# Fitting a minibinder to RlpA

A tyrosine on a target loop stands out at this site, with both a strand and the helix of the starting binder resting against it. The target is the probable endolytic peptidoglycan transglycosylase RlpA from an unclassified Leptolyngbya, possibly just one domain of it, and the binder has 63 residues.

Target: MPALEANPAGLTPQISGDGDIAAAQLEGQTVFVLPEDIYGPYADHPALTVAHWVNNLRDALDAPPLDPSPIHMVAEGLGETSQKLEGIASWYGPYFHGRQTATGEIFDQHDLTAAHKTLPFDTTLKVRNLLNDKTVVVRINDRGPYIGDRSLDLSYAAAQCLGAEEIGLIPYEATILAEGIPRAWQGDAVAIR

Starting binder: MNLPERVRIIVDVHREPHAAHVRMRVFDADTGELAFAAKDTTYDPNNDELIEEAIRAMLEELQ

Structure prediction before any mutation:
Amino acid sequence: MPALEANPAGLTPQISGDGDIAAAQLEGQTVFVLPEDIYGPYADHPALTVAHWVNNLRDALDAPPLDPSPIHMVAEGLGETSQKLEGIASWYGPYFHGRQTATGEIFDQHDLTAAHKTLPFDTTLKVRNLLNDKTVVVRINDRGPYIGDRSLDLSYAAAQCLGAEEIGLIPYEATILAEGIPRAWQGDAVAIR
Amino acid sequence: MNLPERVRIIVDVHREPHAAHVRMRVFDADTGELAFAAKDTTYDPNNDELIEEAIRAMLEELQ
Repeated sequence: MPALEANPAGLTPQISGDGDIAAAQLEGQTVFVLPEDIYGPYADHPALTVAHWVNNLRDALDAPPLDPSPIHMVAEGLGETSQKLEGIASWYGPYFHGRQTATGEIFDQHDLTAAHKTLPFDTTLKVRNLLNDKTVVVRINDRGPYIGDRSLDLSYAAAQCLGAEEIGLIPYEATILAEGIPRAWQGDAVAIR
Repeated sequence: MNLPERVRIIVDVHREPHAAHVRMRVFDADTGELAFAAKDTTYDPNNDELIEEAIRAMLEELQ
């Protein structure tokens, strides 16, 4: 893979217009395509799977990782609104894993979800860790936290995306996302072929 | 929030050496369906005032 070794920072994830085909591209050429039947922690999220594989290859070749939130938002047809919130976020995981959330769902600490006291359920946020500028997209499916000066409680997977799992508490800014078709996505639903 | 006229409230407190976890679940007393739930964690597990604060705040969400 001489072209990849020469330009690892050019490796980017891409997803088809219908979200079913996820690929890595370099300089306009497909390097690999994810098979439809891959299973794993991101099996329901082809865009996240390919973004993680791209970042693994970038890391192995000493290129900086990409922020996966933009391709995640494109895959779900989400755009930023002007509505923002900020505060202190924590995360929760092992004890609550397998228990019902406030929506009646079963909490899976490996899903990209969060708890908030008052936001409507299924509100989608792009959360930014102000300590390192990493971001993650989460869906609100639970209520809390109530103790202390915290206003958002992330799943373990969301905290991992933010690099927050060991520090525990982070200052955050979040942008409320809404359904829409980003203009950049409309250009090439068939580029992966 | 639209709660049923009759509810059953269950509050669970689970203490570990490094944390205490609080859950509140509110069920419709007639249908048994979940109507509200909330949770929190404190990393000061022997501080009963924090646990009580969480329970009180969760109960206030019902009013």

Nothing here is measured: structures are predicted, and each outcome comes from comparing modelled interfaces. Each mutant is built from and compared with the reference, the best design so far. Residues numbered 90 or above, including that tyrosine, Tyr146, belong to the target, and lower numbers to the binder.

## The sheet and the helix

The first mutant combines Arg23Tyr and Ala57Gly. Arg23, on strand 2, lies against the target's Phe96 and Arg99, while Ala57, on the helix, touches Tyr146. The pair outperforms the start in silico and becomes the reference. Tyr23 keeps both neighbours and hydrogen-bonds to the Gln100 backbone, whereas Gly57 only grazes Tyr146. Removing a positive charge beside Arg99 plausibly helps, though neither replacement is tested alone.

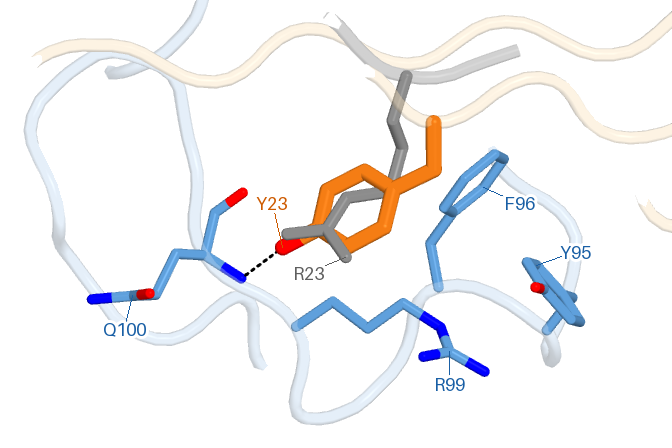
Arg23Tyr beside Phe96, Arg99 and Gln100, with the old side chain gray, the new one orange and target residues blue. Throughout, dashed lines are the polar contacts of just the one model drawn; some don't hold up in repeat predictions, and the text doesn't count them.

Next come Asp40Ser, Tyr43Leu and Gly57Asn. Asp40, on strand 3, forms a salt bridge with Arg150 and hydrogen-bonds to the backbone of Tyr146 and Ile147; Tyr43 and Gly57 skim Trp91 and Tyr146, respectively. This mutant underperforms badly in silico, and no reliable complex emerges. Serine, short and neutral, probably cannot do the carboxylate's work.

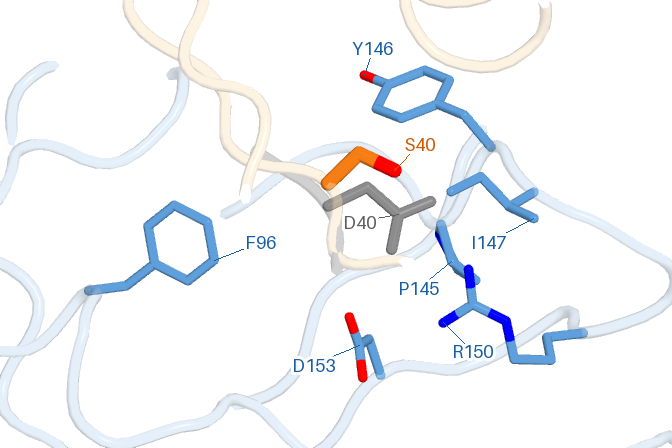
Asp40Ser, with the designs superimposed, near Tyr146, Ile147, Arg150 and Asp153.

Ala37Pro changes a strand 3 residue that brushes Gln100, Thr101 and Ala102, and Glu61Leu changes a helix residue lying against Arg143 and Tyr146. In silico the mutant roughly matches the reference, which stays. Pro37 sits closer to the target, but Leu61 keeps only Arg143, and the binder's Phe36 loses Ala102 and Arg143. Gains and losses may cancel.

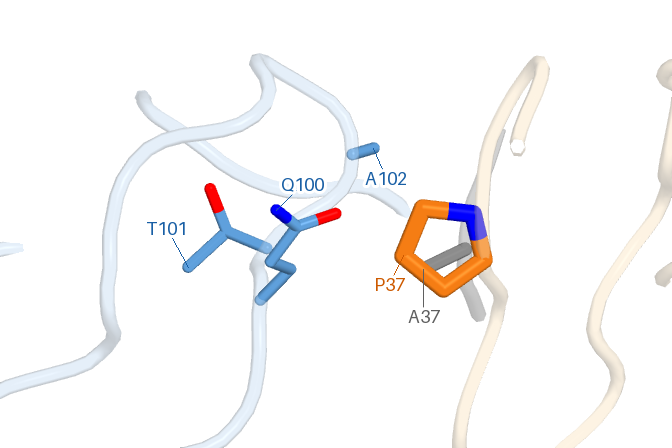
Ala37Pro with Gln100, Thr101 and Ala102.

His21Phe replaces a strand 2 ring resting on Tyr95 and Phe96, while Ala37Leu enlarges the lightly engaged alanine. Together they underperform in silico. Phe21 keeps the same partners and Leu37 presses on Gln100 through Ala102, but the binder's Leu34 and Phe36 lose contact. Extra bulk may shift the strand.

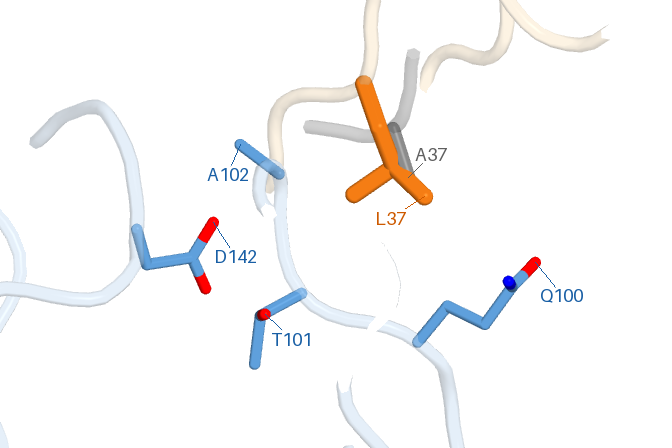
Ala37Leu among Gln100, Thr101, Ala102 and Asp142.

Phe36Tyr adds a hydroxyl to the ring touching Ala102 and Arg143, and Ala37Gln lengthens its small neighbour. The result underperforms by a wide margin in silico. Gln37 hydrogen-bonds to the backbone of Gln100 and Thr101, yet Tyr36 makes only glancing contact and Tyr23 loses its bond to Gln100. The new bonds seem not to repay the disrupted fit.

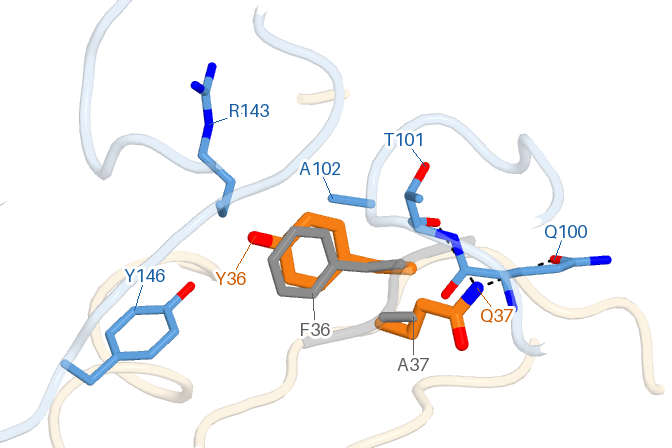
Ala37Gln and Phe36Tyr near Gln100, Thr101, Ala102 and Arg143.

## Around Ile147, Tyr146 and Phe96

On the helix, Leu50Val shortens a side chain touching Ile147, and Glu61Gln neutralizes the one beside Arg143 and Tyr146. This mutant underperforms severely in silico. The binder docks differently, with Val50 lacking a steady partner and Gln61 bonding to the Asp149 backbone. Losing leucine's reach may loosen the helix.

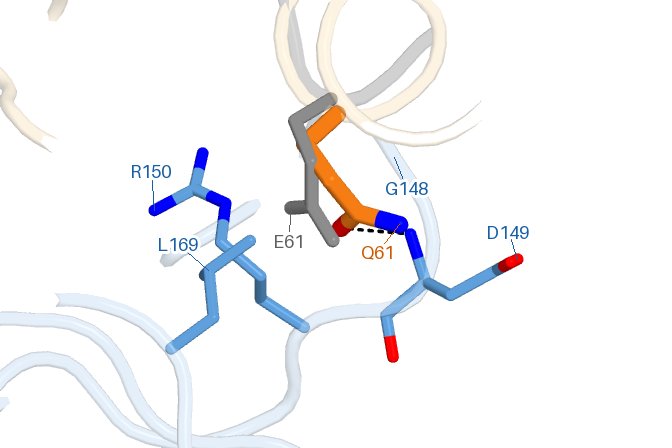
Glu61Gln, with the designs superimposed, near Gly148, Asp149 and Arg150.

His14Gln removes a strand 1 ring from Tyr95, Tyr23Arg restores the arginine beside Arg99, and Glu61Leu again alters the contact with Arg143 and Tyr146. In silico the trio greatly underperforms, and its placement is uncertain. Leu61 has already appeared without net cost, so suspicion falls on the lost rings and renewed charge repulsion.

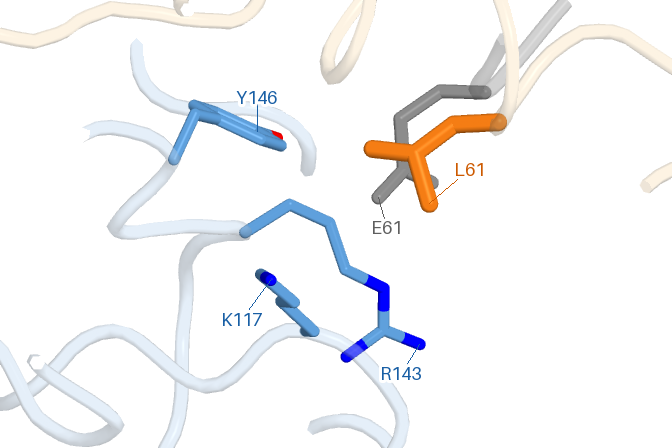
Glu61Leu with Lys117, Arg143 and Tyr146.

Val7Ile, at a position without steady target contact, joins His21Thr, over Tyr95 and Phe96, and Phe36Tyr, against Ala102 and Arg143. The mutant heavily underperforms in silico and finds no dependable docking. Threonine probably covers the aromatic pair poorly, although Tyr36 is also suspect.

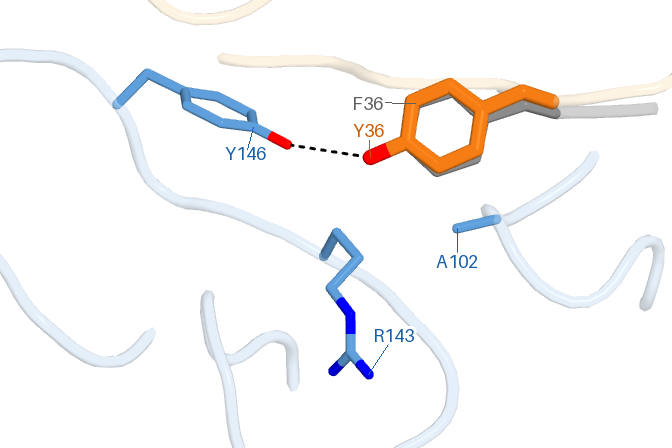
Phe36Tyr beside Ala102, Arg143 and Tyr146.

His21Phe returns at Tyr95 and Phe96, now with Met58Arg, which replaces a helix residue touching Tyr146. They underperform drastically in silico, leaving the binding mode unresolved. Phe21 allowed docking earlier, so the likelier problem is a charge where methionine offered a flexible, nonpolar surface.

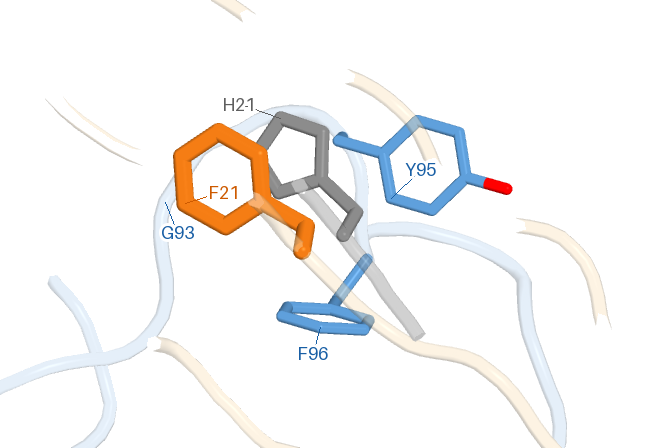
His21Phe next to Gly93, Tyr95 and Phe96.

## Strand 3 and its neighbours

His14Leu alters the contact with Tyr95, and Ala37Arg puts a long cation where alanine skims Gln100 through Ala102. Here the mutant underperforms sharply in silico. Leu14 still meets Tyr95 and Arg37 touches Gln100 and Thr101, but Phe36 loses Ala102, and the binder's Lys39 switches its salt bridge from Asp142 to Asp153. These shifts do not clearly explain so large a drop.

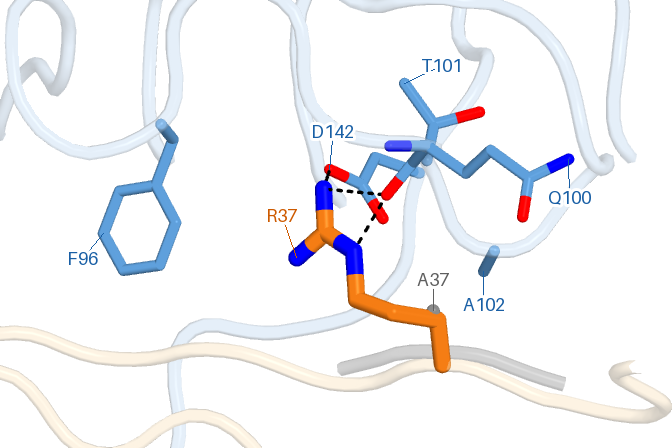
Ala37Arg among Phe96, Gln100, Thr101, Ala102 and Asp142.

Ala37Leu revisits that light contact, paired with Leu50Ser at Ile147. The combination underperforms in silico. Ser50 still reaches Ile147, though with less nonpolar surface. Leu34 and Phe36 disengage just as in the earlier Leu37 mutant, suggesting that leucine at 37 displaces them.

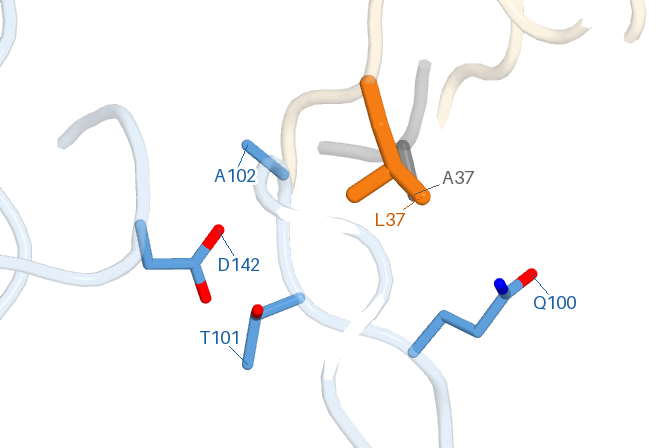
Ala37Leu against Gln100, Thr101 and Ala102.

His21Leu, Lys39Phe and Asp40Ile make the interface more hydrophobic. His21 covers Tyr95 and Phe96, Lys39 runs along Tyr92 and Phe96 and pairs with Asp142, and Asp40 pairs with Arg150. In silico this set underperforms dramatically, with no trustworthy arrangement. Nonpolar side chains cannot supply either salt bridge and may leave target charges unsatisfied.

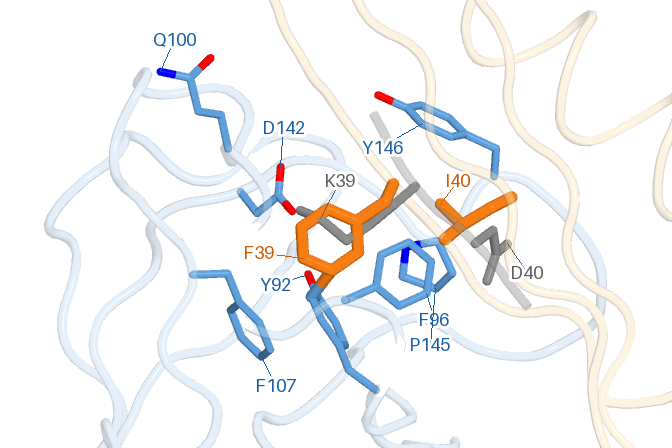
Lys39Phe and Asp40Ile near Tyr92, Phe96, Asp142 and Tyr146.

Valine enters through Ala37Val, Thr41Val and Glu53Val. Ala37 touches the target lightly, as does Thr41 near Arg150, while Glu53, on the helix, contacts Ile147 and bonds to the Gly148 backbone. The mutant underperforms in silico. Val37 meets Gln100 and Thr101, and the Val41 backbone bonds to Arg150, but Val53 loses the Gly148 bond and Phe36 pulls away. Those losses may outweigh the gains.

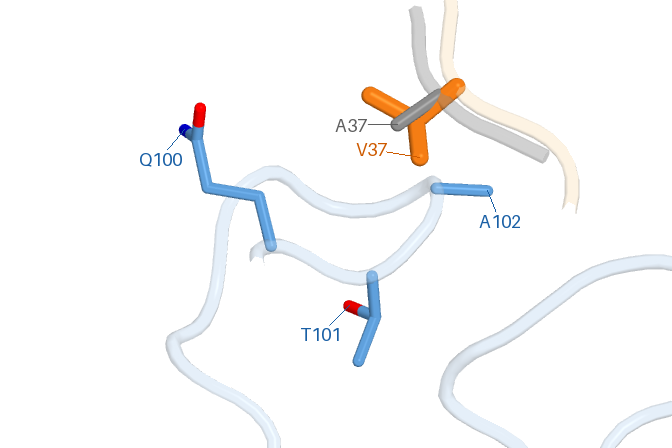
Ala37Val with Gln100, Thr101 and Ala102.

## The helix face

Leu50Phe and Ala54Lys enlarge two residues that sit against Ile147. The pair underperforms profoundly in silico, and the model cannot place the binder with confidence. Crowding around Ile147 is a reasonable guess, perhaps worsened by a new positive charge near Arg150.

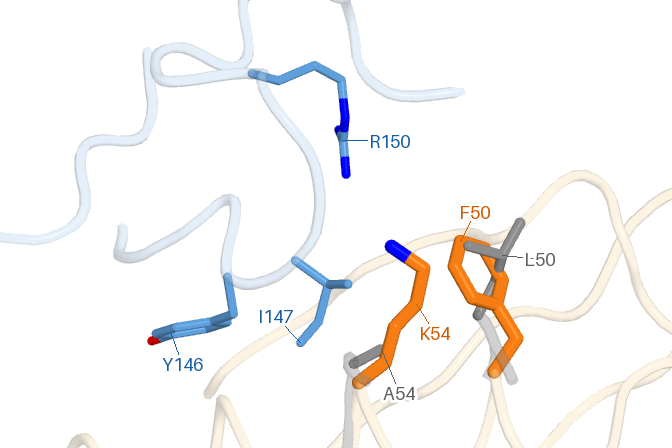
Ala54Lys and Leu50Phe around Tyr146, Ile147 and Arg150.

His14Met changes the partner of Tyr95, and Met58His changes a partner of Tyr146. In silico, the mutant underperforms by a long way. Both new residues keep those contacts, but the binder's Ala38 and Asp40 no longer nestle against Tyr146. A rigid, polar ring at 58 may disturb how that tyrosine sits between helix and strand.

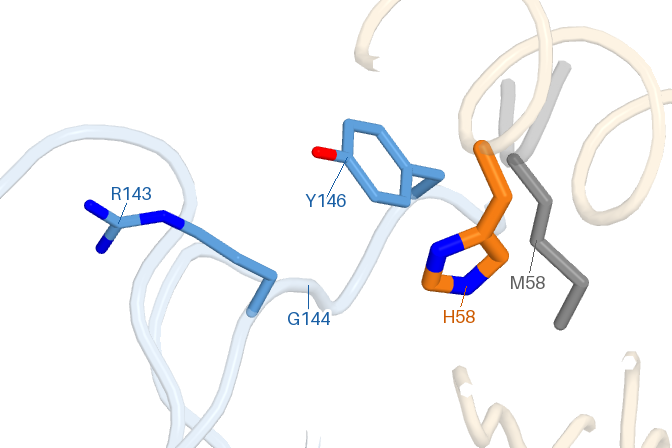
Met58His beside Arg143, Gly144 and Tyr146.

## The surroundings of Tyr146 and Asp153

Ala38Asp and Thr41His both fall on strand 3, where Ala38 touches Tyr146 and Thr41 brushes Phe96, Ile147 and Arg150. This mutant outperforms the reference in silico and takes its place. Asp38 hydrogen-bonds to Tyr146, despite the like charge of nearby Asp142. His41 bonds to Asp153 and the Trp91 backbone, and its own backbone bonds to Arg150. Lys39 trades Asp142 for Asp153 as its salt-bridge partner and bonds to the Arg143 backbone. The richer polar network probably explains the gain, though the two replacements cannot be separated.

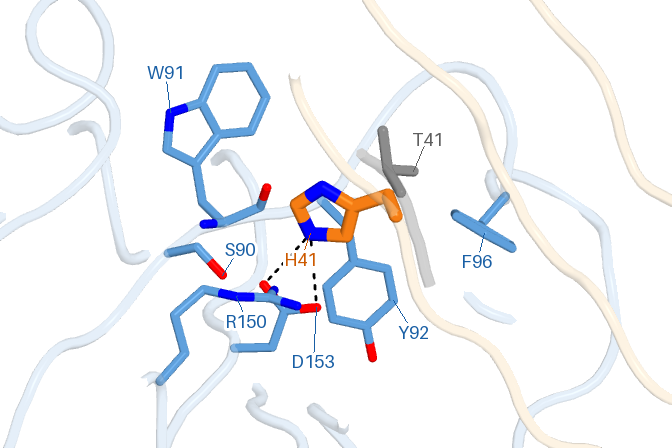
Thr41His near Trp91, Tyr92, Arg150 and Asp153.

Leu34Ala trims a loop residue touching Gln100, Ala35Val changes a strand position with no steady target contact, and Glu61Gln alters a residue now resting on Tyr146. The trio outperforms the reference in silico and is kept. Ala34 only grazes Gln100, which Ala37 now meets, and Val35 still has no steady partner. Gln61 touches Arg143 and hydrogen-bonds to Tyr146 and the Lys117 backbone. An amide can donate hydrogen bonds that a carboxylate cannot, which may help here. The same replacement fared poorly alongside Leu50Val, so context evidently matters.

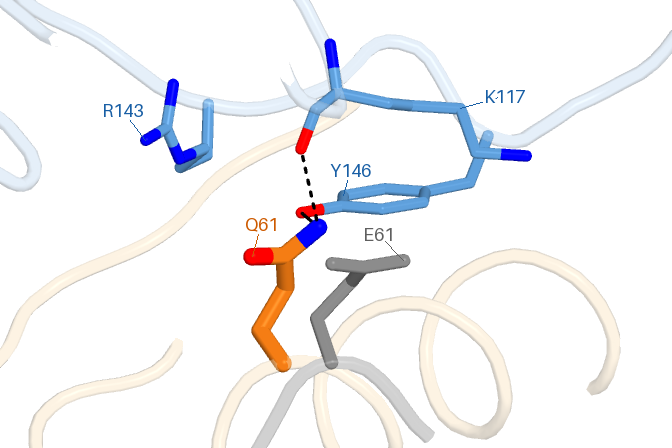
Glu61Gln among Lys117, Arg143 and Tyr146.

## What the site asks of a binder

This last reference is the best design overall and far outperforms the start in silico, with a confidently predicted interface. It carries Arg23Tyr, Leu34Ala, Ala35Val, Ala38Asp, Thr41His, Ala57Gly and Glu61Gln.

Its sequence: MNLPERVRIIVDVHREPHAAHVYMRVFDADTGEAVFADKDHTYDPNNDELIEEAIRGMLEQLQ

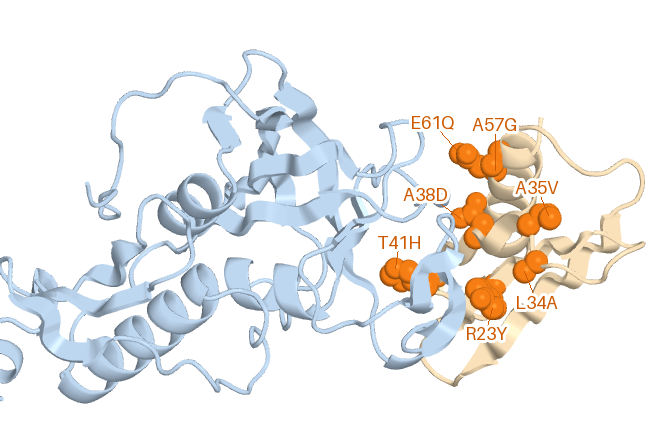
The whole complex, with the target pale blue, the binder pale orange and side chains that differ from the start as orange spheres.

The predictions favor a polar strand 3: Lys39 and Asp40 paired with the target's Asp153 and Arg150, and hydrogen-bonding side chains such as Asp38 and His41 reaching Tyr146 and Asp153. On the helix they favor Leu50 and a small Ala54 against Ile147, Glu53 by Gly148, and flexible Met58 with Gln61 around Tyr146. They also favor rings across the sheet, with His14 and His21 on Tyr95 and Phe96, neutral Tyr23 beside Arg99, and Phe36 on Ala102 and Arg143.

The predictions argue against long or branched side chains at 37, stripping the charges from 39 and 40, shortening 50, crowding Ile147, and placing arginine or histidine at 58. Because every mutant combines replacements, these preferences are inferences about predicted binding that experiments would need to test.